Researcher: The target is an ABM domain-containing protein.

Target sequence: MILIVLKAQIRPEKRTEWLAGIDRYTQQVRSEPGNISFDYYQNAGDENEFVLVEVFADSAAGDAHVATQHAQEFFPFMATVVAEKPRINYQNLDGDAWSEMAEVTPVD

Starting minibinder: NLPPEVDVEAVKAINVSEEELRELERMLERFRGDVFRFMAEADFSSPEDAQTFREMANMLPAFHEIVDILAEKRRQQQ

Predicted starting complex, target first:
């Protein structure tokens, strides 16, 4: 299973353009057969910091993802809206990326 | 630019040893690492770097498919 976490600082004047672009990209990535999930988050303490969490089924799915036209178009687009080079963490993991947190059960 | 199309029948005609298959698998992993390293270091405002990334990224699924075909062929022969 492939886990990708990307952190990006977005230029404040480009944030509206970024949100439109990442919403479109989210839909395109989620349509890939090998995508398990693709989500983006805005940092509550920094409105211009965004984190992407991406999960792909295996390395073949990850390879197919970077070769898609929408991925290859998205990276040059990111370059126009980021304030600095994004940071990326790419991991090939055995088993599931997620497990239930035993310490917390929602109250009724 | 589209990913290269793999000639499946031509690949199926190739015989590789177990050691050769393991080397191809290591080469695929190294190449994948190179693609992600290039992505992290590249200047995507540069048309040259964007084109280089497209060429590298397009080779990944073709290389992976070739390795998978050869691995499956060896499993069927064992």
């Amino acid at each position: 299973m492939i886990l990708i976490v990307l952190k990006a600082q977005i230029r404040p004047e480009k944030r509206t353009e970024w949100l439109a672009g990442i919403d479109r990209y989210t839909q395109q990535v989620r349509s890939e057969p090998g995508n398990i999930s693709f989500d983006y988050y805005q940092n509550a303490g920094d409105e211009n910091e965004f984190v992407l969490v991406e999960v792909f089924a295996d390395s073949a799915a990850g390879d197919a993802h970077v070769a898609t036209q929408h991925a290859q178009e998205f990276f040059p687009f990111m370059a126009t809206v980021v304030a600095e080079k994004p940071r990326i963490n790419y991991q090939n993991l055995d088993g599931d990326a997620w497990s239930e947190m035993a310490e917390v059960t929602p109250v009724d | 630019n589209l990913p290269p199309e793999v000639d499946v029948e031509a690949v199926k005609a190739i015989n590789v040893s177990e050691e050769e298959l393991r080397e191809l698998e290591r080469m695929l992993e190294r190449f994948r690492g190179d693609v992600f390293r290039f992505m992290a270091e590249a200047d995507f405002s540069s048309p040259e770097d964007a084109q280089t990334f497209r060429e590298m990224a397009n080779m990944l699924p073709a290389f992976h498919e070739i390795v998978d075909i050869l691995a499956e062929k060896r499993r069927q022969q064992q």

Modeller: All structures and binding outcomes here are predictions, with no experimental support.

Researcher: The first step mutates the binder with L28M, R32Y, A40G and F53W. What happens?

Modeller: Predicted binding is reduced, so the starting design remains our template. There, binder R32 forms a salt bridge with target D63, A40 makes a backbone hydrogen bond to target K85, and F53 rests against target F75, while L28 has no stable contact. The variant cannot be placed reliably. Losing the charge pair may contribute, but the four effects cannot be separated.

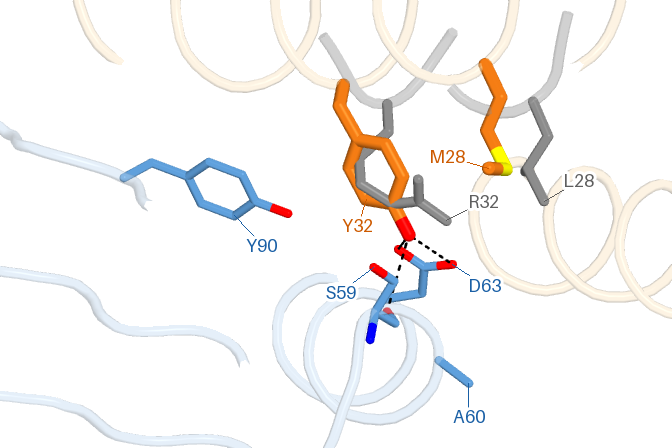
R32Y and L28M with target S59, A60, D63 and Y90, showing old side chains in gray, new ones in orange and target residues in blue. In every panel, a dashed line is a polar contact in that particular model; the text goes by what most predictions agree on, which may be fewer bonds.

Researcher: What about P3V, M39L, S45L and R54L?

Modeller: That is a predicted loss, and the set is dropped. Template M39 lies against target F75 and R54 against target Q72, while P3 and S45 graze target A67 and A79, respectively. The new contacts are uncertain. Branched leucine may fit the aromatic ring less well than flexible methionine.

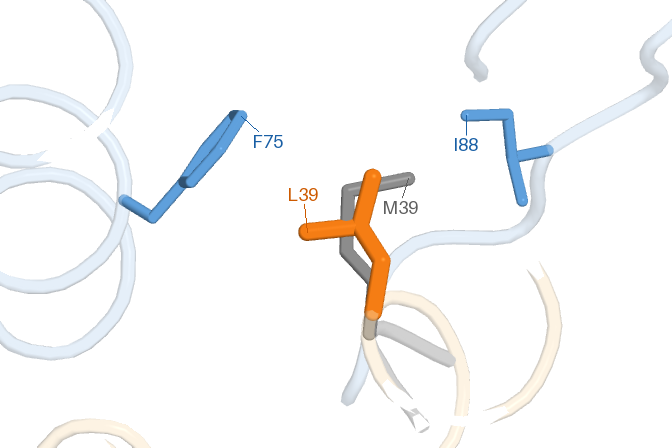
M39L with target F75 and I88.

Researcher: And E41Q alone?

Modeller: Predicted binding is essentially unchanged, so E41 stays. Either residue only brushes target K85, suggesting that the negative charge on this part of the binder's second helix contributes little.

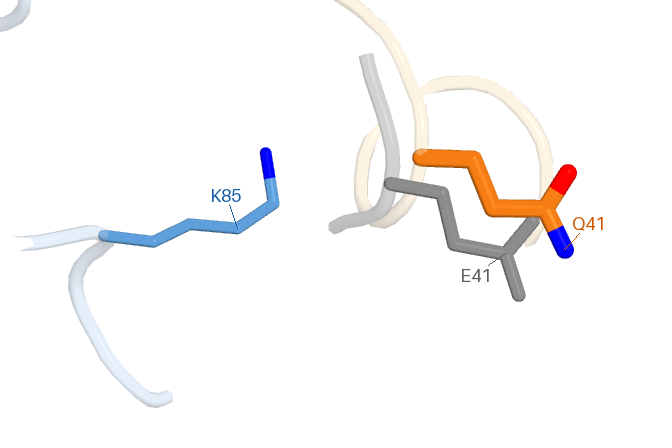
E41Q beside target K85.

Researcher: How does H64T fare?

Modeller: Predicted affinity holds about level, and the template stays. On the binder's third helix, H64 sits against target S59 and A60 and hydrogen-bonds to target D63. Threonine loses the S59 contact but keeps the others, so a smaller polar side chain seems sufficient.

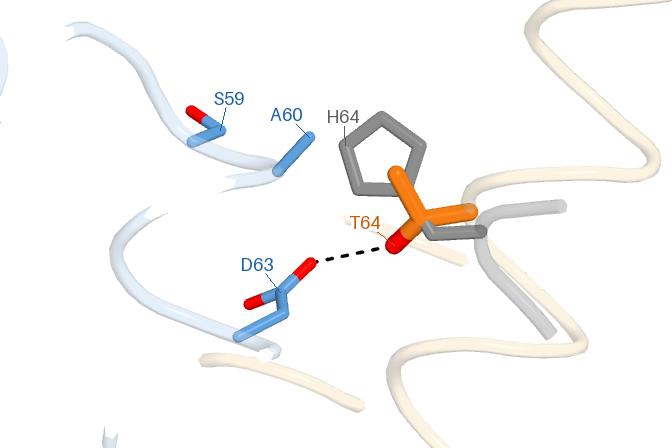
H64T with target S59, A60 and D63.

Researcher: What do G33S, R54N and H64S do together?

Modeller: The modelled interface improves, and this becomes the template. Binder position 33 has no lasting contact before or after, and N54 meets target Q72 as arginine does. Binder S64 only skims target A60 and D63, without histidine's hydrogen bond in this model. These contacts do not explain the gain.

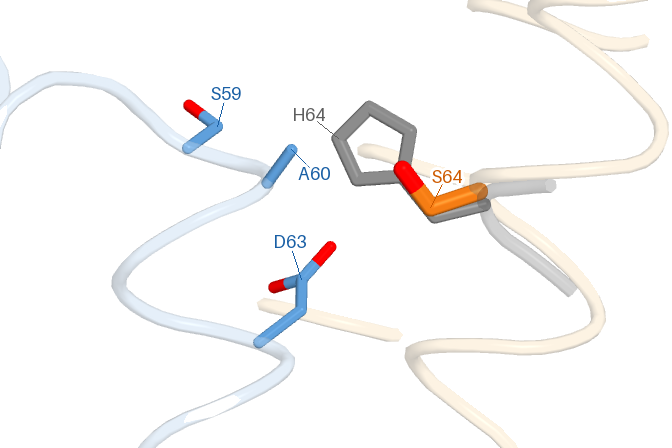
H64S with target S59, A60 and D63.

Researcher: How about F36L, A42S, F44Y and S45Y?

Modeller: Predicted affinity falls sharply, and none is kept. Template F36 contacts target V66 and Y90. In the binder's following loop, A42 makes a backbone hydrogen bond to target K85, F44 nestles against target F75 and P76, and S45 grazes target A79. The variant has no dependable placement. A lost ring at 36 or crowding by the tyrosines could be responsible.

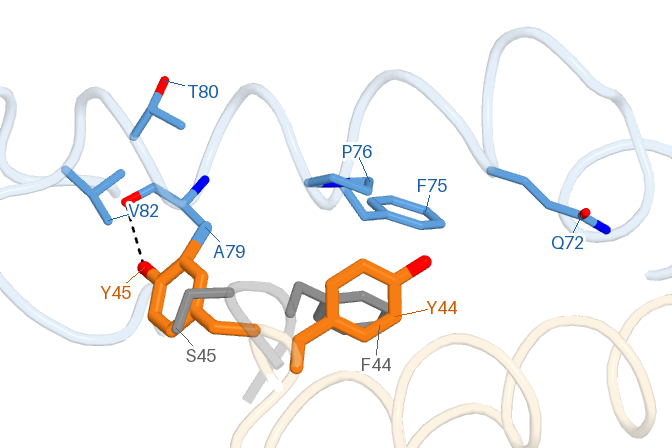
F44Y and S45Y with target Q72, F75, P76, A79, T80 and V82.

Researcher: What follows from R32Y, M39W and L60H?

Modeller: A large predicted loss, leaving the template as it is. Binder R32 and L60 both meet target D63, the arginine through a salt bridge, and M39 meets target F75. The mutations remove that positive charge and put rings at all three positions. Charge or shape could matter, but the model settles on no clear arrangement.

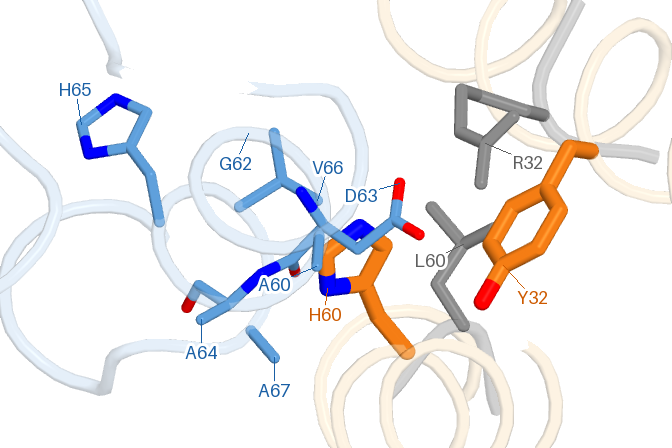
R32Y and L60H, laid onto the earlier design's pose, with target A60 and G62 through A67.

Researcher: And L60F by itself?

Modeller: The modelled interface deteriorates severely, so L60 stays. This third-helix leucine lies against target D63, whereas the phenylalanine variant cannot be positioned with confidence. Both are hydrophobic, so I infer that the larger, rigid ring does not fit the space.

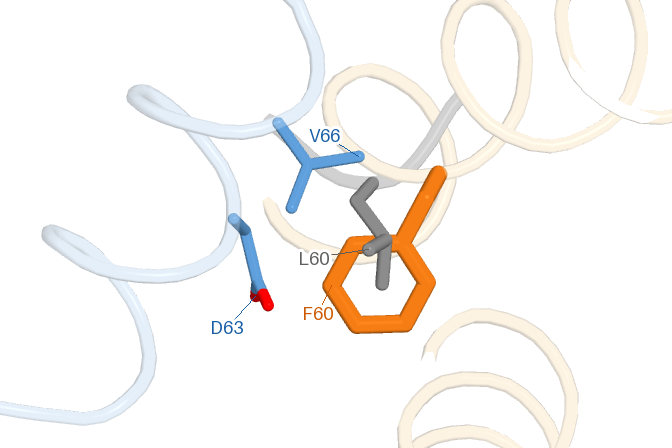
L60F with target D63 and V66.

Researcher: What does F53I do?

Modeller: It makes a far poorer predicted binder and is discarded. Binder F53, also on the third helix, rests against target F75, and with isoleucine no reliable complex emerges. A shorter, branched side chain probably cannot replace the broad contact between two aromatic rings.

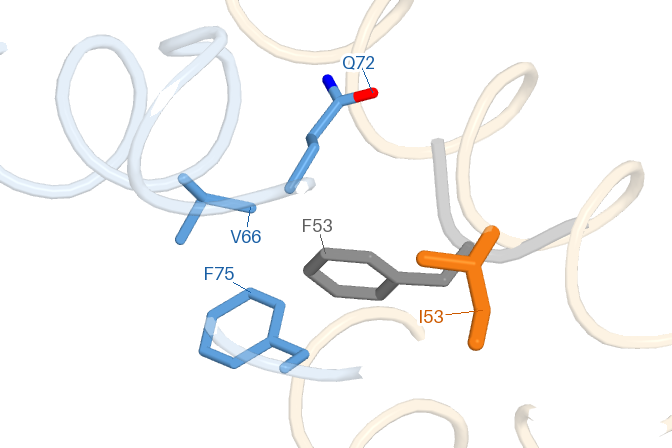
F53I with target V66, Q72 and F75.

Researcher: What about P61H?

Modeller: Predicted affinity rises sharply, and H61 enters the template. Proline contacts target A67, while histidine reaches target A64 as well. Its ring may cover these small helical side chains more fully. Replacing proline also restores a backbone NH, which could steady the binder's third helix.

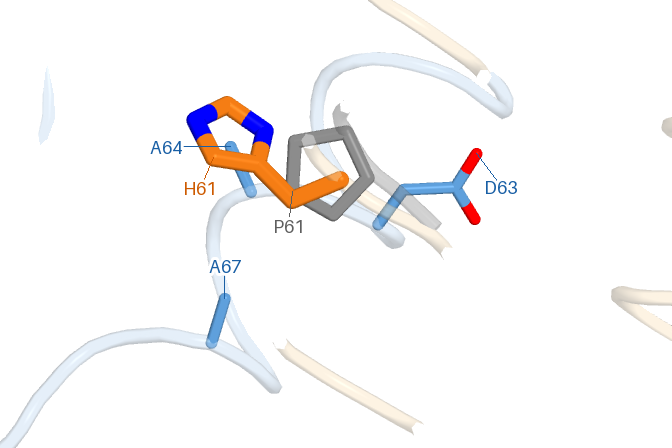
P61H with target D63, A64 and A67.

Researcher: The next step combines F36W, A40Q, A50V and D68G. How does it fare?

Modeller: It gives a predicted gain, and all four are carried forward. Where binder F36 contacts target Y90, W36 spans target I4, I88 and Y90, all on strands. Binder V50 turns alanine's glancing contact with target P76 into firm packing. Q40 preserves the backbone hydrogen bond to target K85, and G68 loses aspartate's faint contact with target A60. Fuller hydrophobic coverage is a plausible reason, though no single mutation can take the credit.

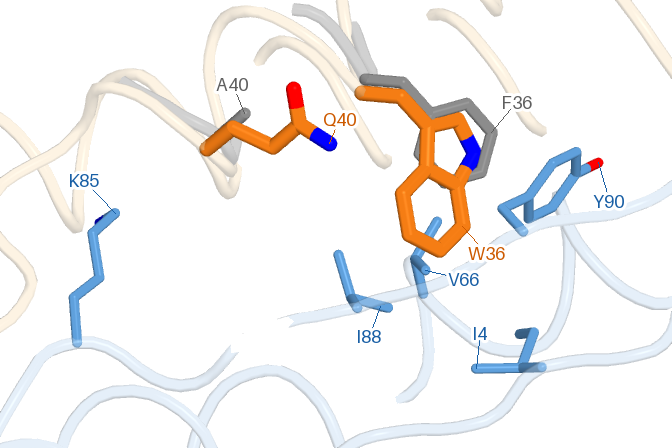
F36W and A40Q with target I4, V66, K85, I88 and Y90.

Researcher: And F31Y?

Modeller: There is no appreciable predicted gain or loss, so F31 stays. Neither ring at this second-helix position consistently reaches the target, which may be why the added hydroxyl matters little.

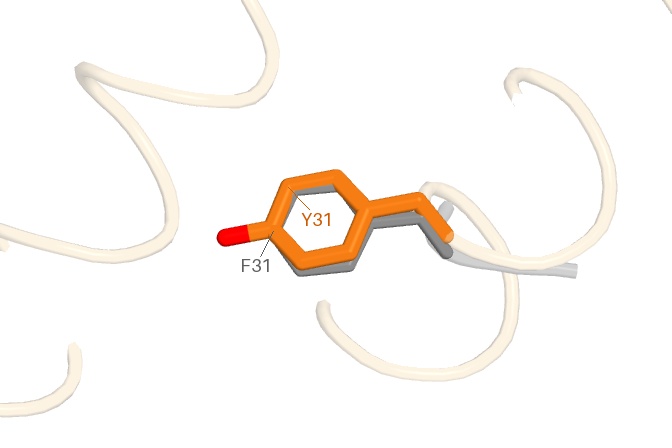
F31Y, with no target residue near enough to draw.

Researcher: What happens with R32L, M39F, Q40N and N54Y?

Modeller: Predicted binding is greatly reduced, and the template stands. Its R32 contacts target S59 and pairs with target D63, while M39, Q40 and N54 engage target F75, K85 and Q72, respectively. The variant's contacts cannot be assigned. Leucine cannot form the salt bridge, and the new rings may crowd their neighbours, but neither effect is isolated.

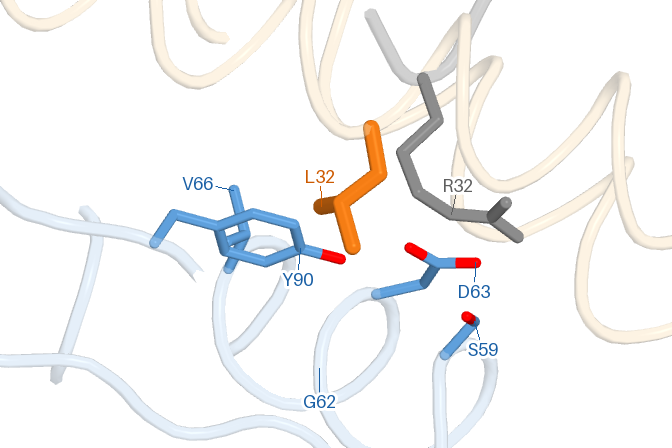
R32L with target S59, G62, D63, V66 and Y90.

Researcher: How about R32K, F44V and H61M?

Modeller: The modelled interface deteriorates badly, so these are dropped. Template R32 pairs with target D63, F44 covers target F75 and P76, and H61 lies along target D63, A64 and A67. No trustworthy binding geometry appears for the variant. Lysine keeps the charge but has less reach and fewer hydrogen-bond donors, although losing either ring could equally explain the result.

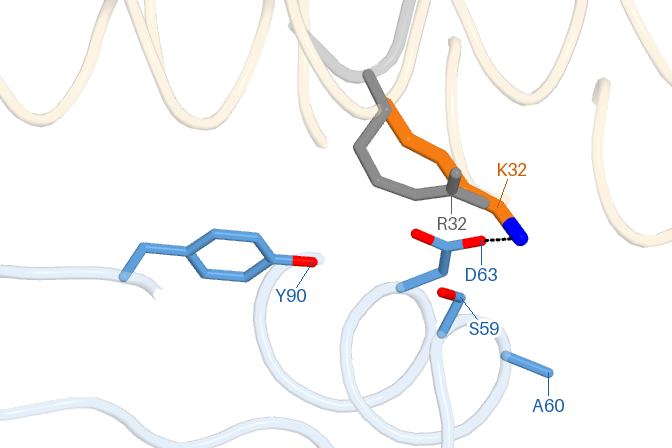
R32K with target S59, A60, D63 and Y90.

Researcher: What does P3I change?

Modeller: Predicted affinity stays about the same, and P3 is retained. This proline in the binder's opening loop rests on target A67, while isoleucine makes no persistent contact. That interaction therefore looks dispensable.

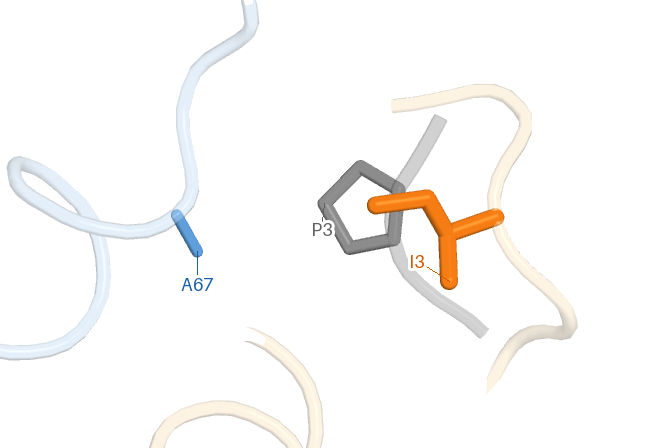
P3I with target A67.

Researcher: And L28M, R32M, M39R and E41D?

Modeller: The result is a much poorer predicted binder, which is not kept. Template L28 and E41 only brush target D63 and K85, respectively. Larger chemical changes come at binder R32, whose salt bridge methionine cannot make, and M39, where a charge replaces a nonpolar partner of target F75. These are the likelier causes, though the variant's placement is unresolved.

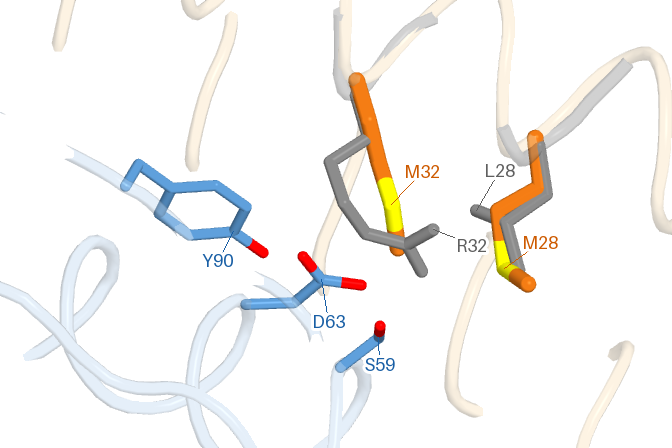
R32M and L28M, laid onto the earlier design's pose, with target S59, D63 and Y90.

Researcher: Which design is best overall?

Modeller: The template carrying G33S, F36W, A40Q, A50V, R54N, P61H, H64S and D68G. It is a far better predicted binder than the start, with a confidently modelled interface.

Final sequence: NLPPEVDVEAVKAINVSEEELRELERMLERFRSDVWRFMQEADFSSPEDVQTFNEMANMLHAFSEIVGILAEKRRQQQ

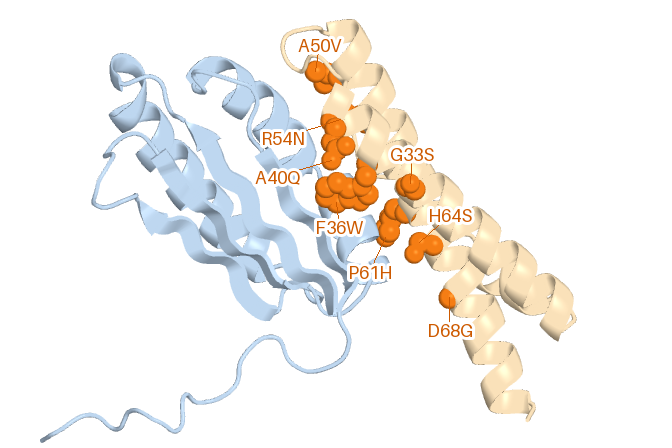
The whole final complex, with the target pale blue, the binder pale orange and side chains that differ from the start as orange spheres.

Researcher: So what does this target want from a binder?

Modeller: The predictions favor a hydrophobic cluster of binder M39, F44, V50 and F53 around target F75 and P76, and a broad aromatic, W36, over target I4, I88 and Y90. Along the target helix bearing D63, A64 and A67, they favor binder L60 and H61. The evidence is clearest for F53, L60 and H61, which single mutations isolate.

Polar contacts complete the modelled interface. Target D63 takes a salt bridge from binder R32 and, in the final model, a hydrogen bond from binder S64, where a small polar residue seems enough. Binder N54 rests against target Q72 and N58 hydrogen-bonds to it, while binder positions 40 and 42 make backbone hydrogen bonds to target K85. Binder positions 3, 31 and 41 tolerate the single mutations tried.

The predictions argue against isoleucine at binder position 53, phenylalanine at 60 and a return to proline at 61. They also favor keeping arginine at 32, methionine at 39 and phenylalanine at 44, since every variant replacing one is a poorer predicted binder, though always with other mutations alongside.